The problem at this site is to cover oily side chains without stranding the acidic ones that lie among them, across a surface of strands, loops and a short helix. The target is a DUF402 domain-containing protein from Bifidobacterium, and the binder is a nanobody.

Target sequence: MTRFDQTGVTLTKHQNNAALGVNILPDAEMRAYGFTDHVPEEWYLCRKVSEDGTTTLNLTIAKDGSDWVIDVLDEHFLQPYDYQGLLERNPDNGYARAVADECERQYRLLTEAGILTGWHEGMYV

Starting nanobody: QVQLQESGGGLVQPGGSLRLSCAASGLTFYIKIMSWYRQAPGKERELVATTSLNTDTIQYADSVKGRFTISRDNAKNTVSLQMNSLKPEDTAVYYCNLKLFRNGRVSEYWGQGTQVTVSS

The two are predicted to dock like this:
């Protein structure tokens, strides 16, 4: 059980990259992709990125275009999940590797949908 | 400045009901998770229920499943906790908690707490 080798918050370039951008599609297309706007001023996407469903990729986009954020979270402990730091310490961490692979898949899908810009294969792994 | 205001605590008989409410103000653009915690005298604070303000995801502590219901009004940044079938062991100070996530950082805020007492 190695999914929580590190308890501190680590800000990494992989969760915040100046080259990345987002596009807001028409409302129906955002909803069809899976975004919700339960907070009326924001589009929000939450995707499970671990087999046990406790680690999620979270993308929030301000509808006025002013900001966006991506965070990978451990929903069981309600804290950031730093898979990159875990893989740097132990490249054989299977849980963190699986999270990384699924995050890359989600970025690819978001890019193909025209929502994420500036991403390329292997950018964060 | 972020502030949390709880309300709705009180004294009830076993089997009774209460509804707690927590309103958040001063929020900025973040991923937002709101939770209820409770702390009985001499015990550690424990998670009771949690919800994301952004999704339909809800989690409950096993001890309250089926009796407590968390709900939210996202236009007002408010969550409520409906507590039914209350037991003496539910007696505690209940705290609203807000976690804001951005760029691998978490900011955490707590309300003042509201007392719930379940007693004959």
């Amino acid at each position: 059980m190695t999914r929580f080798d590190q308890t501190g918050v680590t800000l990494t370039k992989h969760q915040n990259n100046a080259a990345l951008g987002v596009n807001i599609l028409p409302d129906a297309e955002m909803r069809a992709y899976g975004f919700t706007d339960h907070v009326p001023e924001e589009w929000y996407l939450c995707r499970k990125v671990s087999e046990d469903g406790t680690t999620t990729l979270n993308l929030t986009i301000a509808k006025d275009g002013s900001d966006w954020v991506i965070d990978v979270l451990d929903e069981h402990f309600l804290q950031p999940y730093d898979y990159q730091g875990l893989l740097e310490r132990n490249p054989d961490n299977g849980y963190a590797r699986a999270v990384a692979d699924e995050c890359e898949r989600q970025y690819r899908l978001l890019t193909e949908a025209g929502i994420l810009t500036g991403w390329h294969e292997g950018m964060y792994v | 400045q972020v502030q949390l205001q709880e309300s709705g605590g009180g004294l009830v008989q076993p089997g009774g009901s209460l509804r707690l409410s927590c309103a958040a103000s001063g929020l900025t653009f973040y991923i937002k998770i709101m939770s209820w915690y409770r702390q009985a005298p001499g015990k550690e604070r424990e998670l009771v229920a949690t919800t994301s303000l952004n999704t339909d995801t809800i989690q409950y502590a096993d001890s309250v499943k089926g009796r407590f219901t968390i709900s939210r009004d996202n236009a007002k940044n408010t969550v409520s906790l409906q507590m039914n079938s209350l037991k003496p062991e539910d007696t505690a100070v209940y705290y609203c908690n807000l976690k804001l996530f951005r760029n691998g950082r978490v900011s955490e805020y707590w309300g003042q707490g509201t007392q719930v007492t379940v007693s004959s």

Nothing here has been measured: every structure and every effect on binding is a computed prediction. Numbering runs sequentially along each chain, without an antibody scheme. Swaps are always in the binder, and the residues they contact belong to the target. Each design is compared with the best so far, the reference, which is initially the starting nanobody.

What happens when the binder's CDR3 loop takes lysine 99 to serine, phenylalanine 101 to serine, arginine 105 to phenylalanine and valine 106 to threonine? The lysine rests on Leu78, the phenylalanine covers Leu73, Leu78, Gln79 and Pro80, the valine meets Pro80, and the arginine grazes it.

Result: The modelled interaction gets much weaker, with no reliable pose. Smaller, polar side chains probably leave this oily patch uncovered.

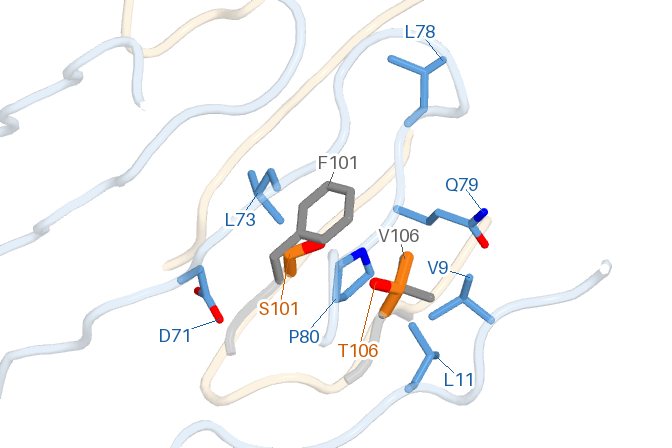
Phenylalanine 101 to serine and valine 106 to threonine near Leu73, Leu78 and Pro80, with old side chains gray, new ones orange and target residues blue. Each close-up shows one of several predicted models, with close polar atoms joined by dashes; the text goes by what most predictions agree on, which may be fewer bonds.

How about leucine 53 to valine, lysine 99 to arginine, phenylalanine 101 to aspartate and asparagine 103 to aspartate? The CDR2 leucine brushes His38 and Val39, the lysine and phenylalanine share Leu78, and the asparagine's backbone hydrogen-bonds to Asp71.

Result: This is a far poorer predicted binder, with uncertain placement. Negative charges beside a greasy patch and an acid are plausible causes.

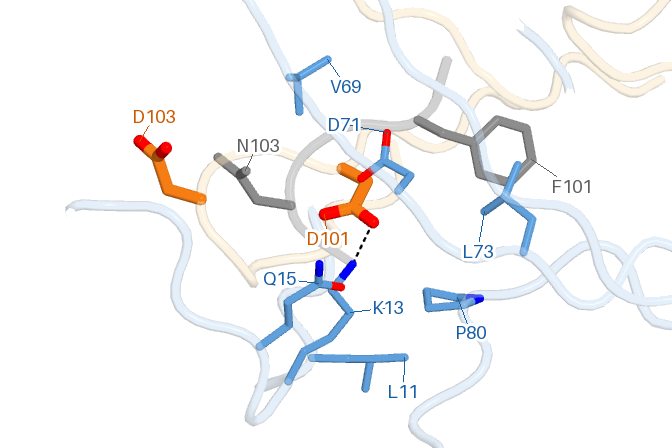
Phenylalanine 101 and asparagine 103, each to aspartate, near Asp71, Leu73 and Pro80.

What follows from arginine 102 to leucine with asparagine 103 to glutamine? The arginine forms a salt bridge with Asp67 and lies against Val69, while its neighbor bonds to Asp71.

Result: The pair is expected to hurt binding. No clear pose emerges, perhaps because leucine cannot pair with an acid.

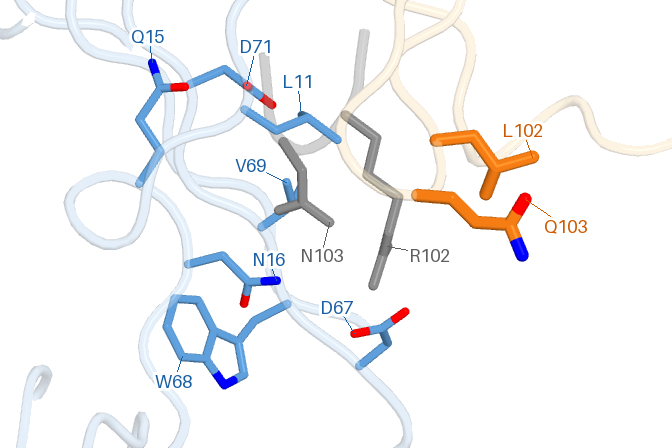
Arginine 102 to leucine and asparagine 103 to glutamine, overlaid near Asp67, Val69 and Asp71.

Suppose arginine 102 to asparagine accompanies glycine 104 to tyrosine? The arginine pairs with Asp67, and the glycine's backbone hydrogen-bonds to Gln15 and Asp71.

Result: Predicted binding diminishes sharply, without a dependable pose. Either the lost charge or the added bulk could be responsible.

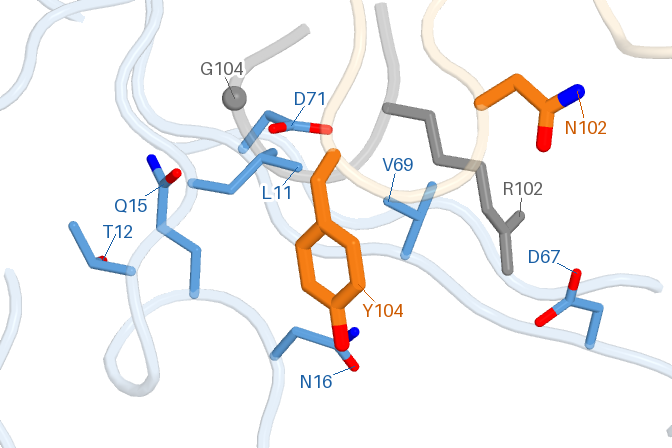
Arginine 102 to asparagine and glycine 104 to tyrosine, overlaid near Gln15, Asp67 and Asp71.

What about glycine 104 to arginine with arginine 105 to leucine? The glycine bonds to Gln15 and Asp71, while the arginine only skims Pro80.

Result: The modelled interaction is essentially unchanged, so the reference stays. Binder Arg104 keeps the Asp71 bond, adds a salt bridge to Asp82 and hydrogen-bonds to Gln84. There appears to be room here, though the cost of shedding water may offset these polar gains.

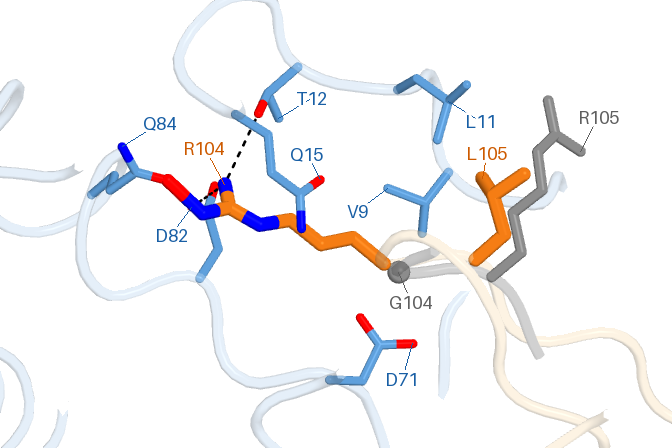
Glycine 104 to arginine and arginine 105 to leucine, with Asp71, Asp82 and Gln84.

How does phenylalanine 29 to tryptophan fare with glycine 104 to phenylalanine? The CDR1 ring nestles among Glu42, Thr60, Ile61, Ala62, Asp67, Trp68 and Val69, and the glycine offers only backbone bonds.

Result: The design is a poorer predicted binder and has no trustworthy pose. Tryptophan may fit badly, but its effect is not isolated.

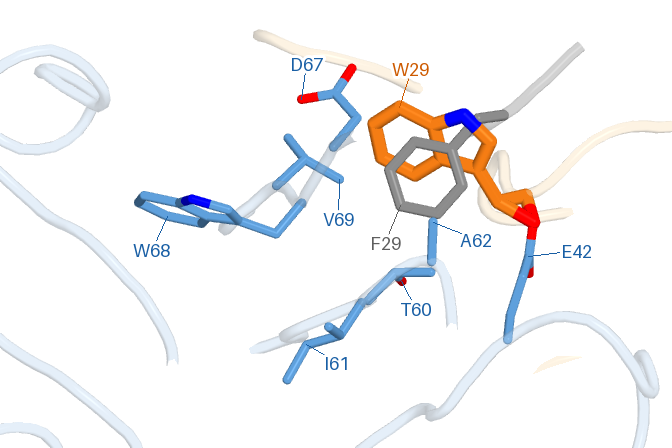
Phenylalanine 29 to tryptophan, with Thr60, Ala62 and Trp68.

What comes of phenylalanine 29 to tyrosine, tyrosine 30 to phenylalanine, asparagine 54 to phenylalanine and arginine 105 to serine? The first occupies the hollow around Thr60, the second grazes Glu42, the third leans on Tyr44, and the last skims Pro80.

Result: Predicted binding holds about level. The pose shifts, and binder Phe30 takes over the hollow as Tyr29 loses steady contact. Binder Phe54 spans Tyr44, Asn58, Leu73 and Glu75, while binder Ile31 leaves Tyr44 and Asn58, suggesting an even trade.

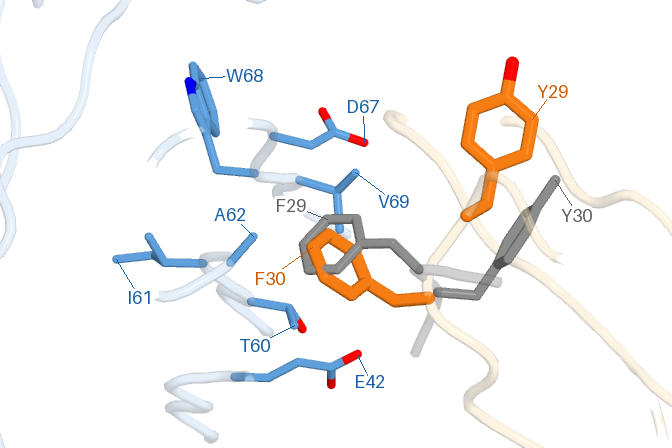
Phenylalanine 29 to tyrosine and tyrosine 30 to phenylalanine, with Glu42, Thr60 and Trp68.

Now take phenylalanine 29 to asparagine, tyrosine 30 to histidine, threonine 55 to methionine and glycine 104 to tyrosine. These residues respectively fill the hollow, graze Glu42, touch Tyr44 and bond to Gln15 and Asp71. What changes?

Result: The modelled interaction gets stronger, and this design becomes the reference. In the binder, Asn29 hydrogen-bonds to Thr60, Met55 extends to Cys46, and Tyr104 lies against Leu11, Pro80, Tyr81 and Asp82 while keeping the Asp71 bond. Wider coverage may explain the gain. The earlier loss with this tyrosine may therefore reflect its accompanying arginine swap.

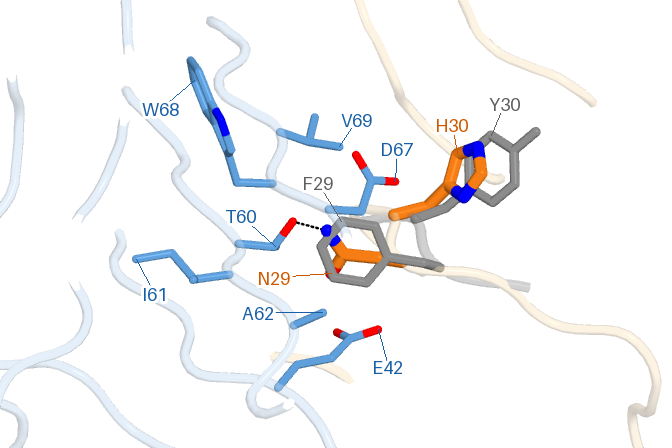
Phenylalanine 29 to asparagine and tyrosine 30 to histidine, with Glu42 and Thr60.

What do asparagine 29 to proline and tyrosine 104 to glycine do? The asparagine bonds to Thr60, and the tyrosine covers the surface around Tyr81.

Result: They are predicted to diminish binding. Proline touches Thr60, Ala62 and Asp67 without the hydrogen bond, and glycine retains only the Asp71 bond. Both losses may matter.

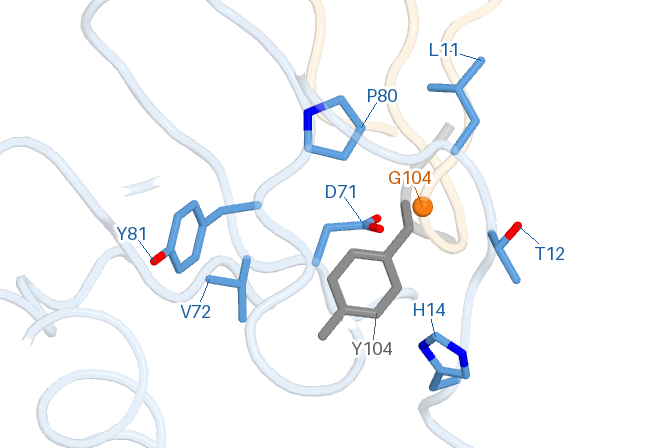
Tyrosine 104 to glycine, with Leu11, Asp71, Pro80 and Tyr81.

What about leucine 53 to isoleucine, asparagine 54 to tyrosine, phenylalanine 101 to methionine and arginine 102 to lysine? The leucine brushes His38 and Val39, the asparagine bonds to Glu42, the phenylalanine spans Leu73 to Pro80, and the arginine pairs with Asp67.

Result: The modelled interaction weakens. In a different pose, tyrosine meets Tyr44 and Cys46, methionine reaches only Leu73 and Leu78, and lysine pairs with Glu42 instead. Similar chemistry apparently does not guarantee the same fit.

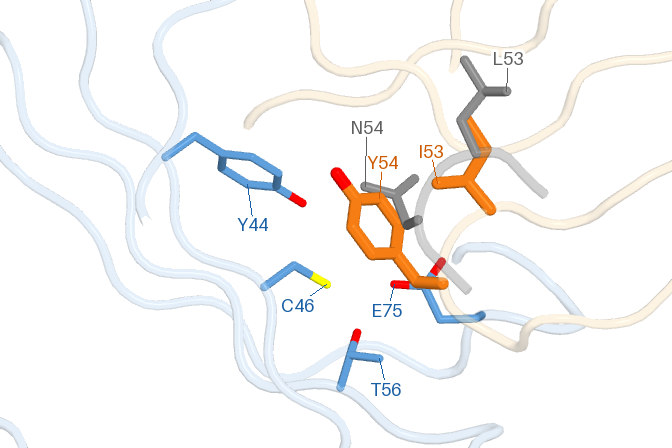
Asparagine 54 to tyrosine and leucine 53 to isoleucine, overlaid near Tyr44, Cys46 and Glu75.

How do asparagine 29 to isoleucine and phenylalanine 101 to lysine fare? The former bonds to Thr60, and the latter covers the Leu78 patch.

Result: A much poorer predicted binder emerges, with no settled pose. A charge on that oily patch is a likely cause.

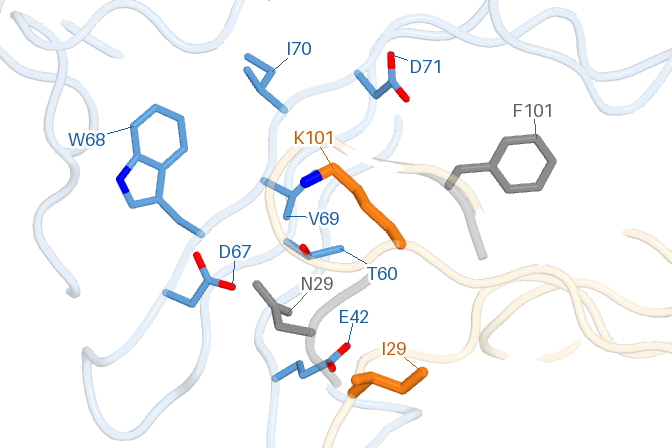
Phenylalanine 101 to lysine and asparagine 29 to isoleucine, overlaid with Thr60, Val69 and Asp71.

What follows from histidine 30 to leucine with threonine 50 to glutamate? The histidine lightly touches Glu42 and Thr60, and the CDR2 threonine grazes Leu78.

Result: These swaps are expected to hurt greatly, and the pose is unresolved. The faint original contacts explain little, though glutamate may be costly to bury beside Leu78.

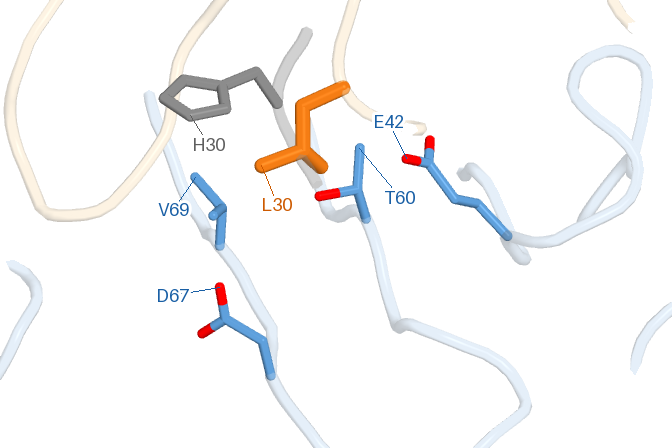
Histidine 30 to leucine, overlaid near Glu42 and Thr60.

Consider asparagine 29 to aspartate, arginine 102 to valine, asparagine 103 to leucine and tyrosine 104 to glutamine. The old residues respectively bond to Thr60, pair with Asp67, skim Asp71 and cover Tyr81. How does binding respond?

Result: The modelled interaction gets far weaker. The binder sits differently, with aspartate at Thr36 and His38 and glutamine at Val69. Losing several anchors together probably displaces it.

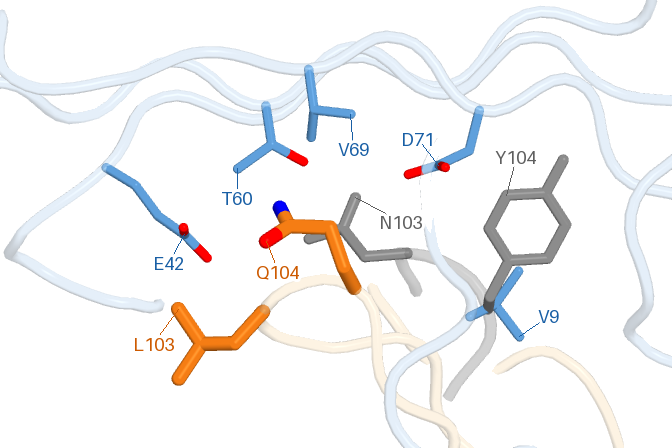
Tyrosine 104 to glutamine and asparagine 103 to leucine, overlaid near Glu42, Val69 and Asp71.

What about methionine 55 to isoleucine with arginine 102 to tryptophan? The methionine lies on Tyr44 and Cys46, and the arginine engages Asp67 and Val69.

Result: Predicted binding falls steeply. Isoleucine keeps both contacts, whereas tryptophan makes only a backbone bond to Asp71, which points to the missing salt bridge.

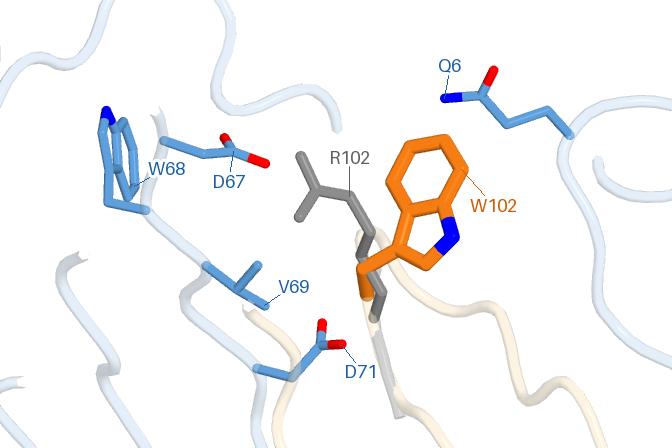
Arginine 102 to tryptophan, with Asp67, Val69 and Asp71.

What do threonine 28 to lysine and arginine 105 to asparagine bring? The threonine just reaches Glu42, and the arginine grazes Asp71 and Pro80.

Result: The pair is predicted to boost binding and joins the reference. Both positions remain peripheral, and although binder Tyr104 gains contact with Val72, the contacts do not clearly explain the improvement.

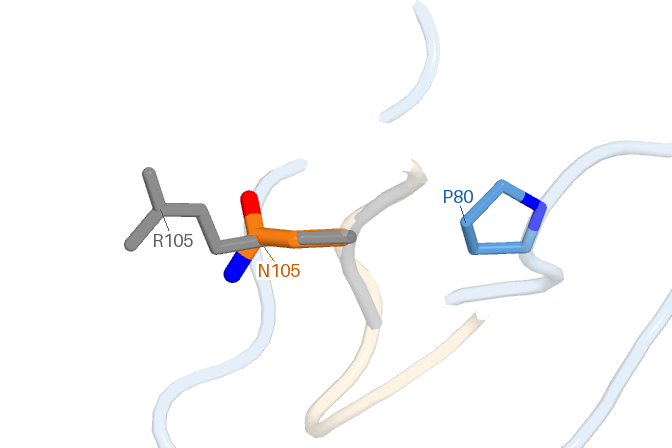
Arginine 105 to asparagine, with Pro80.

How about isoleucine 33 to tryptophan with asparagine 54 to glutamine? The CDR1 isoleucine now scarcely meets Leu78, while the asparagine bonds to Glu42 and rests on Tyr44.

Result: This better predicted binder becomes the reference. Tryptophan presses against Glu75 and Leu78, glutamine preserves both contacts, and binder Asn29 adds a bond to Thr60's backbone. The larger ring plausibly fills spare space.

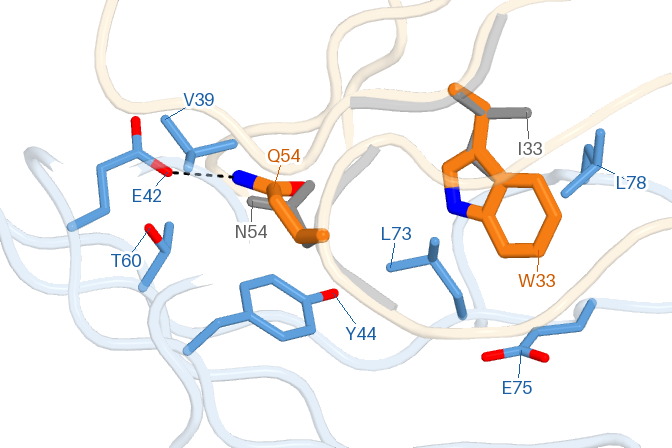
Isoleucine 33 to tryptophan and asparagine 54 to glutamine, with Glu42, Tyr44, Glu75 and Leu78.

What happens with asparagine 29 to valine and phenylalanine 101 to tyrosine? The asparagine bonds to Thr60 and touches Ala62 and Asp67, while the phenylalanine covers the Leu78 patch.

Result: Predicted binding is about the same, leaving the reference in place. Valine fits the hollow without hydrogen bonds, and tyrosine keeps the ring contacts while bonding to Leu78's backbone. Gains and losses may cancel.

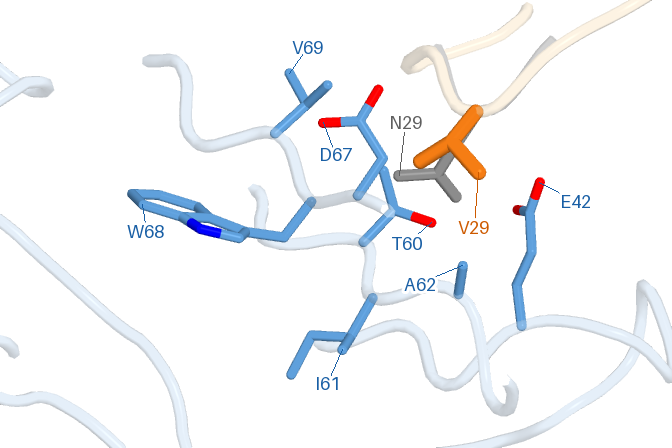
Asparagine 29 to valine, with Thr60, Ala62 and Trp68.

And asparagine 29 to tyrosine with threonine 50 to isoleucine? The asparagine holds Thr60, and the threonine skims Leu78.

Result: The combination is expected to hurt. Isoleucine sits closer against Leu78, but tyrosine contacts Glu42, Ala62 and Asp67 without Thr60, perhaps the costlier change.

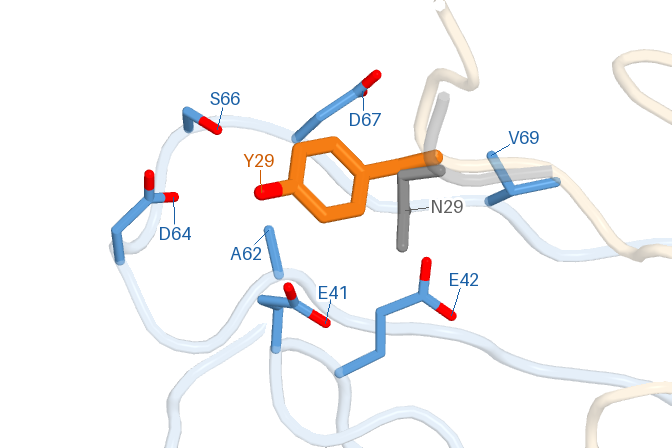
Asparagine 29 to tyrosine, with Glu42, Ala62 and Asp67.

The best design overall is the one that introduces binder Trp33 and Gln54, also carrying Lys28, Asn29, His30, Met55, Tyr104 and Asn105. It is a far better predicted binder than the start, with a confidently modelled interface.

Final nanobody: QVQLQESGGGLVQPGGSLRLSCAASGLKNHIKWMSWYRQAPGKERELVATTSLQMDTIQYADSVKGRFTISRDNAKNTVSLQMNSLKPEDTAVYYCNLKLFRNYNVSEYWGQGTQVTVSS

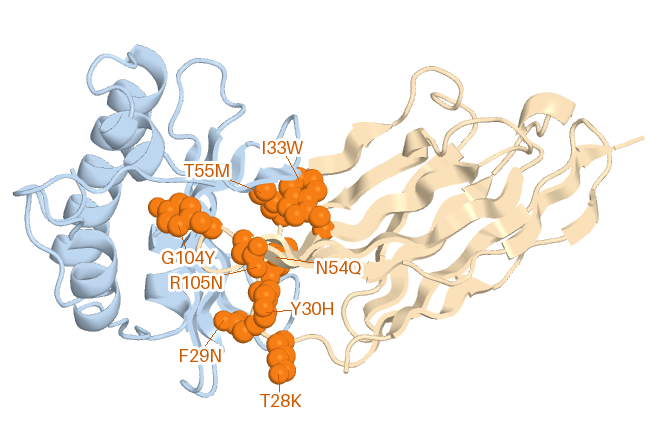
The final complex, with the target pale blue, the binder pale orange and side chains that differ from the start as orange spheres.

Since swaps come in groups, individual credit remains an inference. The predictions favor an aromatic ring at binder position 101 over the target's Leu73, Leu78 and Pro80, and arginine at 102 facing Asp67. They also favor tyrosine at 104 beside Tyr81, with backbone bonds to Asp71, and tryptophan at 33 against Leu78. A compact residue such as asparagine suits 29 near Thr60, glutamine at 54 joins binder Lys32 in engaging Glu42, and methionine at 55 covers Tyr44 and Cys46. They disfavor small or charged residues at 101, replacing the arginine at 102, tryptophan or tyrosine at 29, and possibly an acid at 50.